Redesigning a small helical binder for cytidine deaminase

The target was a bacterial cytidine deaminase from the Terrabacteria group, an enzyme of the family that converts cytidine to uridine.

Target sequence: MNDGIFKKEWLTEVLEAQSRAYTPYSNFNVGALLITEDDEYIYGANIENAAYPASICAERTALVSAYANNKKKFKAIVIVTDAPGPASPCGVCRQVMKELCHDEMPVYLTSKTGEVIKRTVDDLLPLGFSGKDMD

The site lay along a helix near the target's amino terminus, where charged and polar side chains surround an exposed leucine, and extended to a neighboring loop. The binder was a 73-residue miniprotein of three helices.

Starting binder sequence: SMKNMIQRKIDKARDEVYEVRRLFKSGKISEREFKREDHRLTQVLISIRREIVKGMPDDEADPYMQRVLPLMQ

In silico complex, binder last:
């Protein structure tokens, strides 16, 4: 079984996720492929809204969908955008990952040309707020 | 052979991608029509990539993947 080590096939599947985006305002598509502990793929894509606060990023669509379907343990997440190279998640999505994912979970930032940069959840939000801080 | 079939699929998809881009650039199809065709061709290209990944070892797959990647931009 894969322990969250990157697999080249994830580059193909994250493009499937990206293809599901709804971006009539920006035309900037983001895909997120979330890999569960059972090696299932959960596809996320950014969904824009004319009321900006109602827009939801690709990473968040994947994570909330997973929770809604009772999938709560994850090995990795892969992100692709229309940017020319790997791009980091926005601050909201970093906080969502910090809340719902373990600190050492790989976050693979990718480009459409196949470039891959590995981070962890903790790398992206090292001093971030979490539910653990409220205990 | 399986590789020959994959290359034929790549060639056909490439021709369709360039034709759709040409029609849009020349104004012969609308933005809505272009987006619909672009989505369809993206699904075709993803399917081809899945065949490449499943059908050959990584070192043999790389040349085919390099032919597909530019079509997905």
């Amino acid at each position: 079984m894969n322990d969250g080590i990157f697999k080249k096939e994830w580059l193909t599947e994250v493009l499937e996720a990206q293809s599901r985006a709804y971006t009539p305002y920006s035309n900037f598509n983001v895909g997120a492929l979330l890999i569960t502990e059972d090696d299932e793929y959960i596809y996320g894509a950014n969904i824009e809204n004319a009321a900006y606060p109602a827009s939801i990023c690709a990473e968040r669509t994947a994570l909330v969908s997973a929770y809604a379907n009772n999938k709560k343990k994850f090995k990795a997440i892969v992100i692709v955008t229309d940017a020319p190279g790997p791009a980091s998640p926005c601050g909201v999505c970093r906080q969502v990952m910090k809340e719902l994912c373990h600190d050492e979970m790989p976050v693979y930032l990718t480009s459409k040309t196949g470039e891959v940069i590995k981070r962890t959840v903790d790398d992206l939000l090292p001093l971030g707020f979490s539910g653990k801080d409220m205990d | 052979s399986m590789k020959n079939m994959i290359q034929r699929k790549i060639d056909k998809a490439r021709d369709e991608v360039y034709e759709v881009r040409r029609l849009f650039k020349s104004g012969k199809i609308s933005e809505r029509e272009f987006k619909r065709e672009d989505h369809r061709l993206t699904q075709v290209l993803i399917s081809i990539r899945r065949e490449i990944v499943k059908g050959m070892p990584d070192d043999e797959a790389d040349p085919y993947m390099q032919r597909v990647l530019p079509l997905m931009q």

All structures and binding effects described here were computed, and none was measured.

At the start, the binder's second helix supplied most of the interface. Its His39 and Gln43 met target Ser19, Ile46 lay against target Leu15 and Glu16, Arg49 hydrogen-bonded to target Thr12, and Arg50 formed a salt bridge with target Glu13. From the third helix, Met72 also reached target Leu15. Each round applied one or two swaps to the parent sequence, meaning the best design up to that point, and compared the variant with it.

Round 1. Lysine in place of Gln43, together with glutamate in place of Leu69, was a likely improvement. Lys43, on the second helix, kept the glutamine's hydrogen bond to target Ser19 and added a salt bridge to target Glu16, a natural pairing for a long side chain with a positive tip. On the third helix, Leu69 had only grazed target Lys112 and Thr113, whereas Glu69 settled against Thr113. The salt bridge was a plausible source of the gain, although the two swaps could not be separated. Both were carried forward.

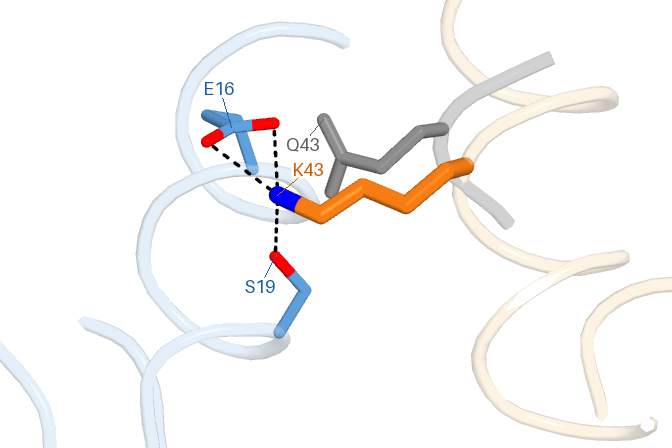
Lysine in place of Gln43 beside target Glu16 and Ser19, with the old side chain in gray, the new one in orange and target residues in blue. Each close-up shows one of several predicted models, with close polar atoms joined by dashes; the discussion ignores those that don't recur across predictions.

Round 2. For tyrosine in place of Asp58, the computed verdict was a severely impaired binder. Asp58, at the start of the third helix, had rested against target Lys8, but the variant could not be placed reliably on the target. A small acidic group suits the neighborhood of a lysine, and a bulky, neutral ring may have fitted it poorly.

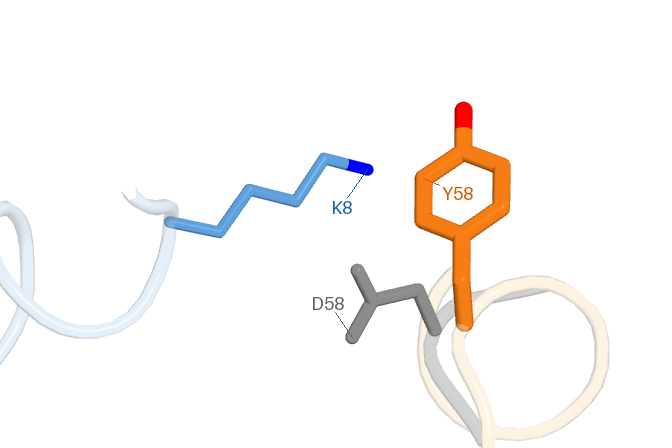
Tyrosine in place of Asp58 near target Lys8, with the variant laid onto the parent's pose.

Round 3. The variant with glycine in place of both Met65 and Met72 was expected to lose much of its affinity. In the parent's third helix, Met65 had brushed target Thr12, while Met72 had covered target Leu15 and made a backbone hydrogen bond to target Lys112. No dependable model of the new complex emerged. Glycine offers no side chain for packing and tends to loosen helices, so either swap could have done harm.

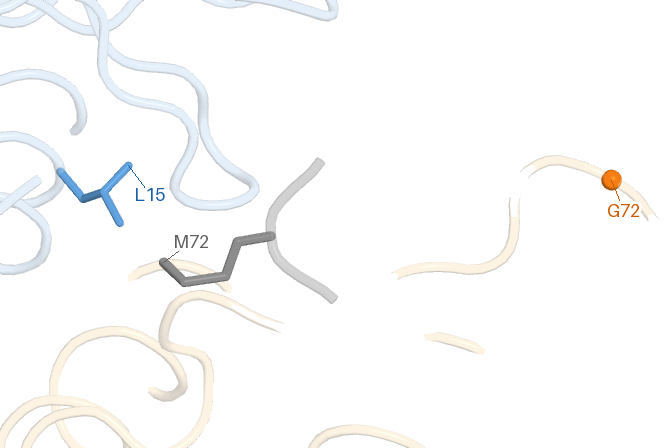
Glycine in place of Met72 near target Leu15, with the variant laid onto the parent's pose.

Round 4. Valine in place of Glu69 and leucine in place of Met72 were together predicted to be highly detrimental to binding. The glutamate's packing against target Thr113 dwindled to a light touch on that residue and Lys112. Leu72 only skimmed target Leu15 and Lys112, without the backbone hydrogen bond seen with methionine. Both replacements were shorter and branched, and they may have left this end of the third helix poorly seated.

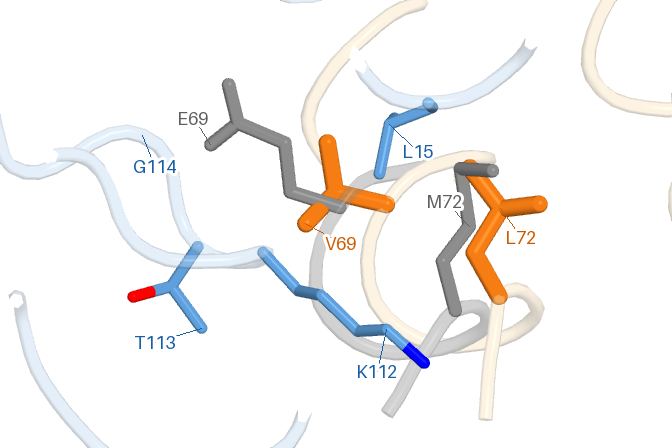
Valine in place of Glu69 and leucine in place of Met72, with target Leu15, Lys112, Thr113 and Gly114.

Round 5. Glutamate in place of Arg50, with arginine in place of Glu69, was likely a major setback. The salt bridge from position 50 to target Glu13 vanished, and Glu50 found no lasting partner. The binder adopted a different pose, in which Arg69 lay against target Gly91 and formed a hydrogen bond with it, backbone to backbone. Repulsion between Glu50 and the target's acidic helix could have dislodged the binder, though the charge reversal at position 69 may also have contributed.

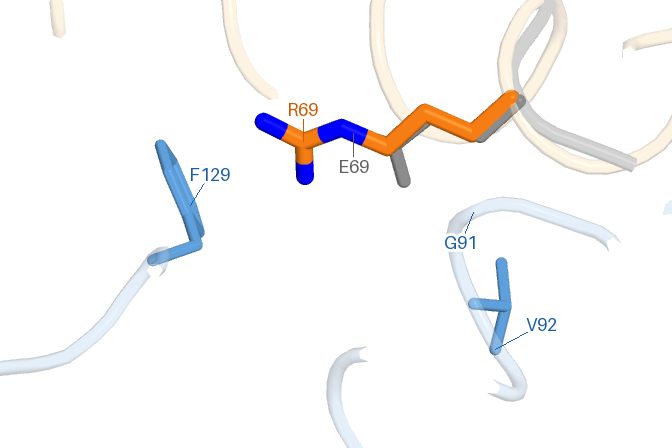
Arginine in place of Glu69 near target Gly91, Val92 and Phe129, with the parent binder laid onto the new pose.

Round 6. Glutamine in place of Lys43 and histidine in place of Met65 drew a computed verdict of greatly impaired binding. Lys43 had engaged target Glu16 and Ser19, and Met65 had lain at the edge of target Thr12. The variant's position on the target was uncertain. Neutral glutamine could not supply the salt bridge, but the starting design had docked with that same residue, so the histidine or the combination probably mattered too.

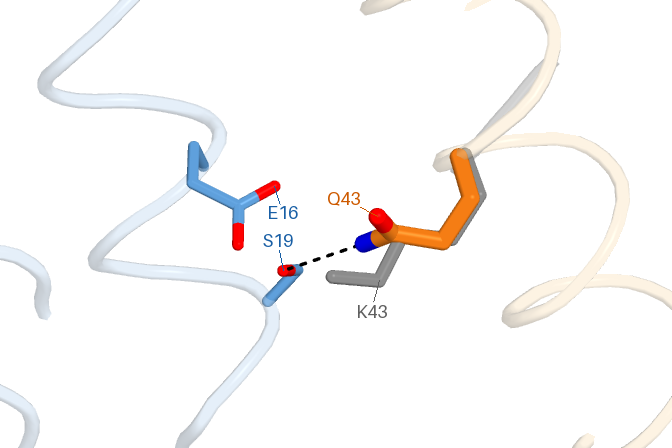
Glutamine in place of Lys43, with target Glu16 and Ser19.

Round 7. With tyrosine in place of Arg50 and valine in place of Asp62, the binder was expected to suffer a large loss of affinity. These residues had formed salt bridges from different helices, Arg50 to target Glu13 and Asp62 to target Lys8. Neither replacement carried a charge, and no convincing bound arrangement was found. The result suggested that charge pairing helped position the binder, without showing which pair mattered more.

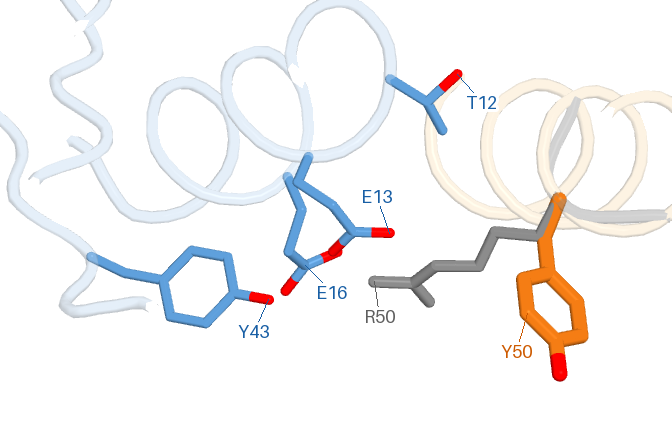
Tyrosine in place of Arg50 near target Thr12, Glu13, Glu16 and Tyr43, with the variant laid onto the parent's pose.

Round 8. Applied alone, valine in place of Ile46 was predicted to be very damaging to binding. Ile46 had sat in the middle of the second helix's binding face, against target Leu15 and Glu16. Valine is only one carbon smaller, yet the variant had no well-defined placement. The extra reach of isoleucine was apparently needed to fill the space between binder and target.

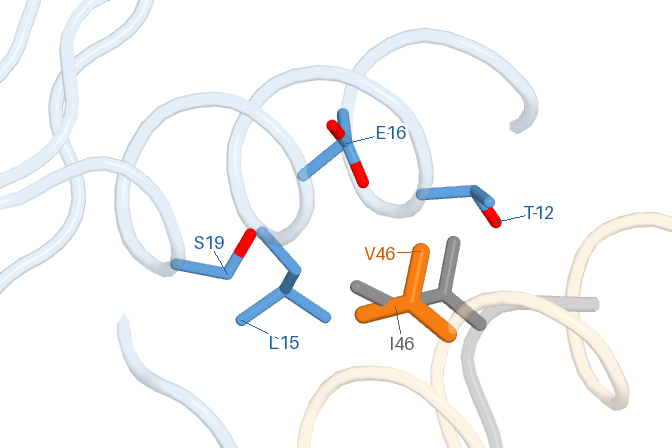
Valine in place of Ile46, with target Thr12, Leu15, Glu16 and Ser19.

Round 9. Leucine in place of Arg49, paired with glutamate in place of Asp62, was a probable setback. Arg49 had hydrogen-bonded to target Thr12 and lain against both Thr12 and Leu15, whereas leucine kept only the Thr12 packing. Glu62 preserved the salt bridge to target Lys8 and also leaned on that residue. Elsewhere, binder Arg50 gained contact with target Thr12, and binder Met65 with target Lys8. With contacts both gained and lost, neither swap could be singled out as the cause.

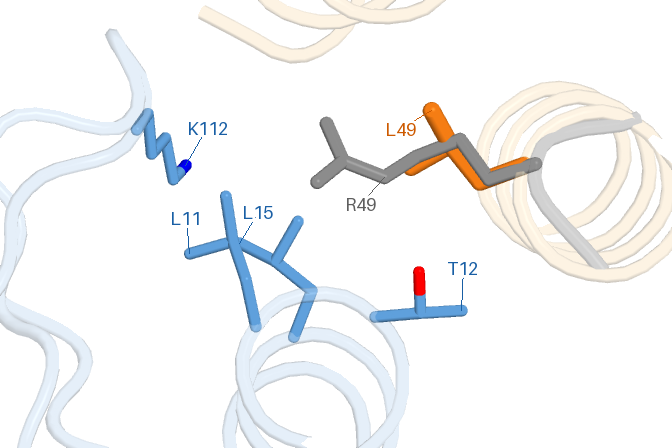
Leucine in place of Arg49, with target Leu11, Thr12, Leu15 and Lys112.

Round 10. The variant carrying histidine in place of Arg50 and tyrosine in place of Asp58 was judged, by prediction, a far poorer binder. The parent had used these positions to meet target Glu13 and Lys8, respectively, and the variant could not be docked with any certainty. Histidine, shorter than arginine and mostly neutral, was an unlikely substitute in a salt bridge. However, Tyr58 alone had caused a large decline in round 2, so the histidine's own effect remained unknown.

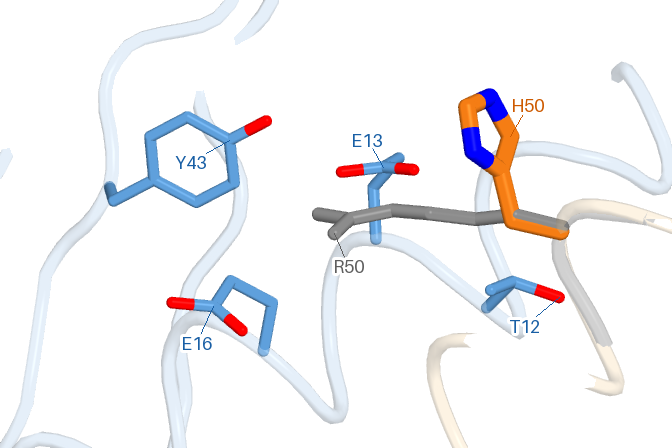
Histidine in place of Arg50 near target Thr12, Glu13, Glu16 and Tyr43, with the variant laid onto the parent's pose.

Round 11. Glutamate in place of Asp58 and aspartate in place of Glu69 were expected to lower affinity. Both swaps preserved charge while altering length. Glu58 still rested on target Lys8, but the shorter Asp69 gave up target Thr113 and merely grazed Lys112. New contacts from binder Arg49, Arg50 and Gln73 to target Leu11, Thr12 and Lys112, respectively, did not rescue the variant. Reduced reach at position 69 was one possible explanation.

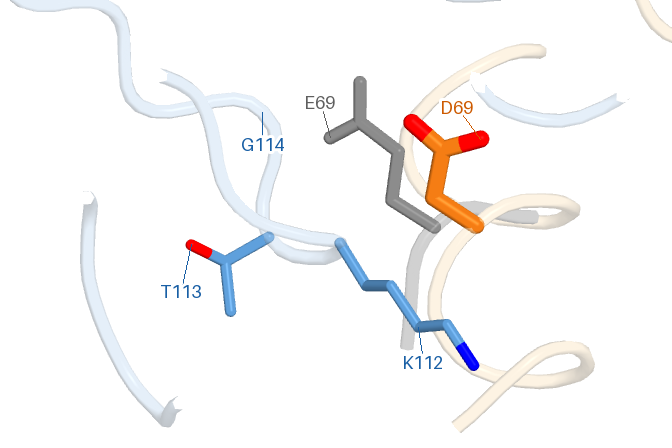
Aspartate in place of Glu69, with target Lys112, Thr113 and Gly114.

Round 12. Leucine in place of Met72, this time by itself, was predicted to be strongly detrimental. The methionine had contacted target Leu15 with its side chain and target Lys112 with its backbone, and the variant yielded no trustworthy complex. This swap was therefore enough to produce a decline like that of round 4. Hydrophobicity alone did not suffice, and methionine's long, flexible, unbranched chain probably fitted where leucine's fork could not.

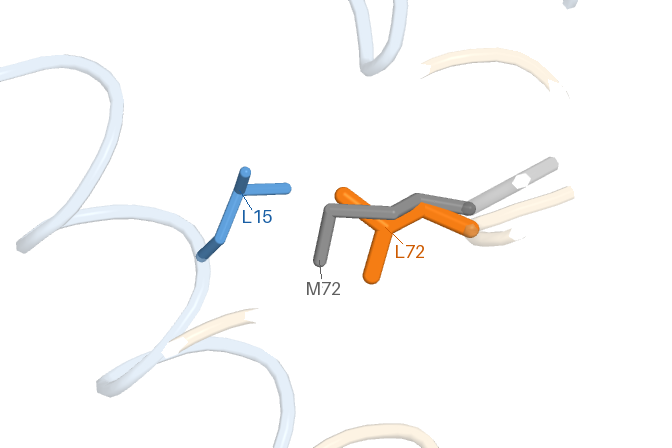
Leucine in place of Met72, with target Leu15.

Round 13. Threonine in place of Pro57 was likely an improvement. Neither residue made sustained contact with the target from this position, in the loop before the third helix, so the contacts did not explain the gain. Threonine often caps the start of a helix and might have helped position the third one, but that was conjecture. Thr57 joined the parent sequence.

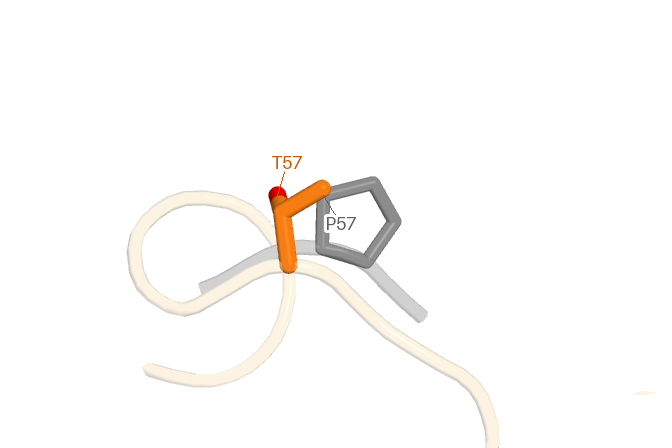
Threonine in place of Pro57, with no target residue close enough to be drawn.

Round 14. For leucine in place of both Arg49 and Glu69, the computed verdict was an improved binder. Leu49 again kept the packing on target Thr12 while giving up the hydrogen bond and the Leu15 contact. Leu69, the starting residue restored, exchanged firm contact with target Thr113 for light touches across Leu11, Leu15, Lys112, Thr113 and Gly114. Binder Arg50 and Val53 gained packing against target Thr12 and Lys8, respectively, although binder Lys43 came near the similarly charged target Arg20. The two leucines may have jointly suited the nonpolar patch between the target's helix and loop. Since Leu49 had belonged to a weaker variant in round 9, its value possibly depended on the surrounding sequence. Both swaps were carried forward.

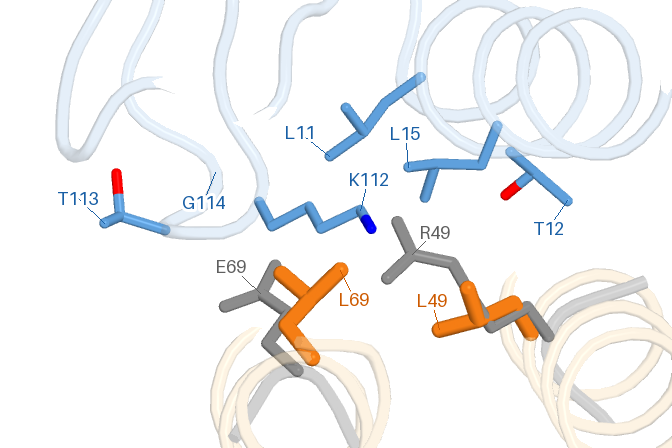
Leucine in place of Glu69 and of Arg49, with target Leu11, Thr12, Leu15, Lys112, Thr113 and Gly114.

Round 15. The variant with threonine in place of Leu49 and histidine in place of Leu69 was expected to lose a great deal of affinity. The smaller Thr49 scarcely reached target Thr12. His69 fitted more closely than leucine had, pressing on target Leu11, Lys112 and Thr113 and hydrogen-bonding to the backbone of the latter two. Meanwhile, binder Met65 lost its contact with target Lys8, and binder Gln66 lost a hydrogen bond to the backbone of target Thr113. The closer local fit may have come at the expense of the wider interface, or the loss at position 49 may have outweighed it.

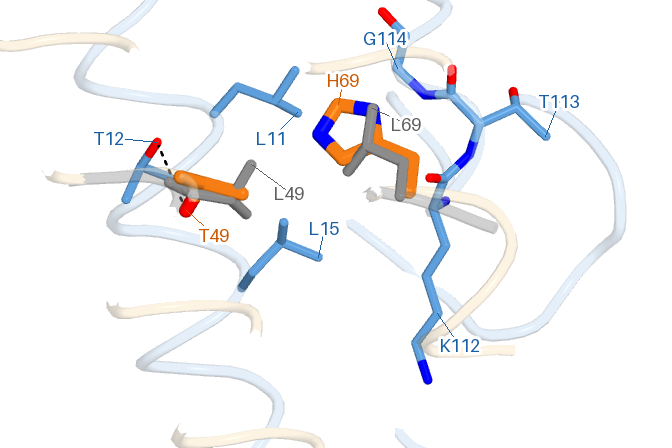
Histidine in place of Leu69 and threonine in place of Leu49, with target Leu11, Thr12, Leu15, Lys112, Thr113 and Gly114.

Round 16. Lysine in place of Glu31 and alanine in place of Leu45 were predicted to be roughly neutral for binding. Both positions lay on the second helix and had no persistent target contact before or after, which probably explained the tolerance. Binder Met72 lost its packing against target Leu15 with no evident penalty, suggesting that this contact was not its whole contribution. The parent sequence was retained.

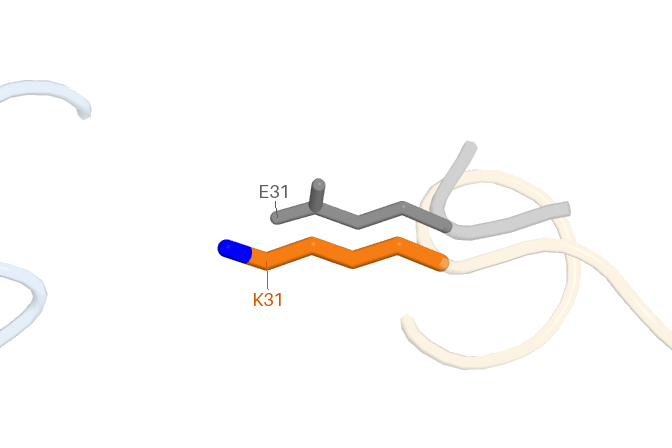
Lysine in place of Glu31, with no target residue close enough to be drawn.

Round 17. Valine in place of the binder's Ala13, with methionine in place of Gln66, was likely a wash. Position 13, on the first helix, stayed clear of the target. Met66 could not reproduce the glutamine's hydrogen bond to the backbone of target Thr113 and only brushed that residue. The bond thus appeared dispensable, making its loss an unlikely sole explanation for round 15. Neither swap was kept.

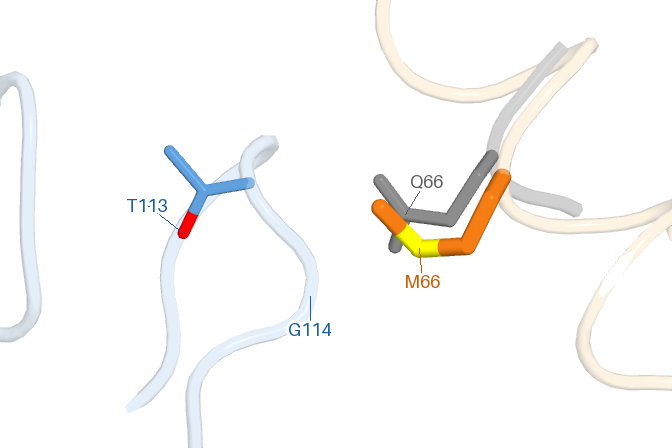
Methionine in place of Gln66, with target Thr113 and Gly114.

Round 18. Leucine in place of Ile46 and glutamine in place of Arg50 received a computed verdict of badly impaired binding. Leu46 still lay against target Leu15 and Glu16. Gln50, however, made only glancing contact with target Thr12 and Glu13, where arginine had provided packing and a salt bridge. The lost charge was the more visible explanation, although the altered branching at position 46 could not be excluded.

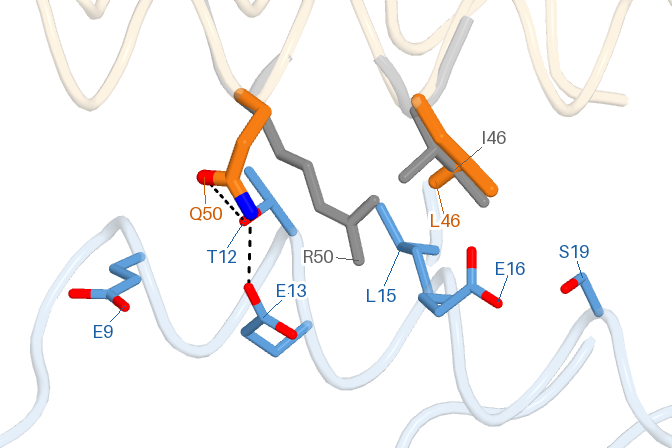
Leucine in place of Ile46 and glutamine in place of Arg50, with target Glu9, Thr12, Glu13, Leu15, Glu16 and Ser19.

The best design overall came from round 14. It was predicted to bind far better than the starting design, with a confidently modelled interface. It differed from the start by lysine in place of Gln43, leucine in place of Arg49 and threonine in place of Pro57, since position 69 had returned to leucine.

Final binder sequence: SMKNMIQRKIDKARDEVYEVRRLFKSGKISEREFKREDHRLTKVLISILREIVKGMTDDEADPYMQRVLPLMQ

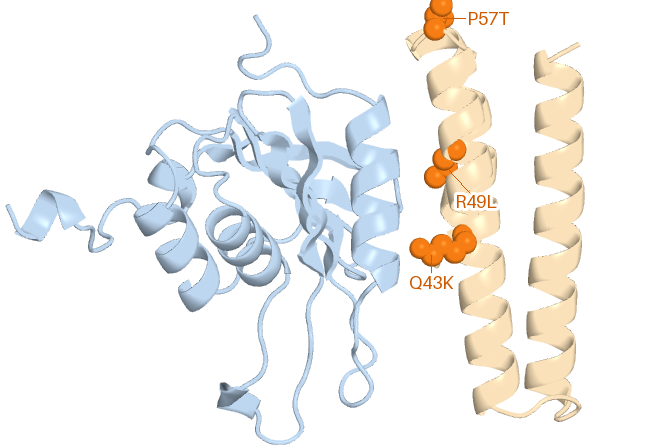
The whole final complex, with the target in pale blue, the binder in pale orange and the side chains that differ from the start as orange spheres.

For this target, the predictions favored a closely fitted nonpolar center bordered by complementary charges. The center relied on binder Ile46, against target Leu15 and Glu16, and Met72, beside target Leu15 and Lys112. Even valine at 46 or leucine at 72 was poorly tolerated. Leucines at 49 and 69 were favored as a pair, while binder His39, Val53 and Met65 supplied packing at the margins.

Around that center, the predictions favored long, positive side chains at 43 and 50, facing target Glu16 and Glu13, and aspartates at 58 and 62, facing target Lys8. Every variant that replaced Arg50 fared much worse, though each also carried a second swap. Away from the interface, threonine was preferred to proline at 57, and positions 13, 31 and 45 accepted the swaps tried, as did the peripheral position 66. The computed outcomes argued against a bulky aromatic residue at 58, glycines in the third helix, removal of the paired charges, and any assumption that additional contacts meant a better binder.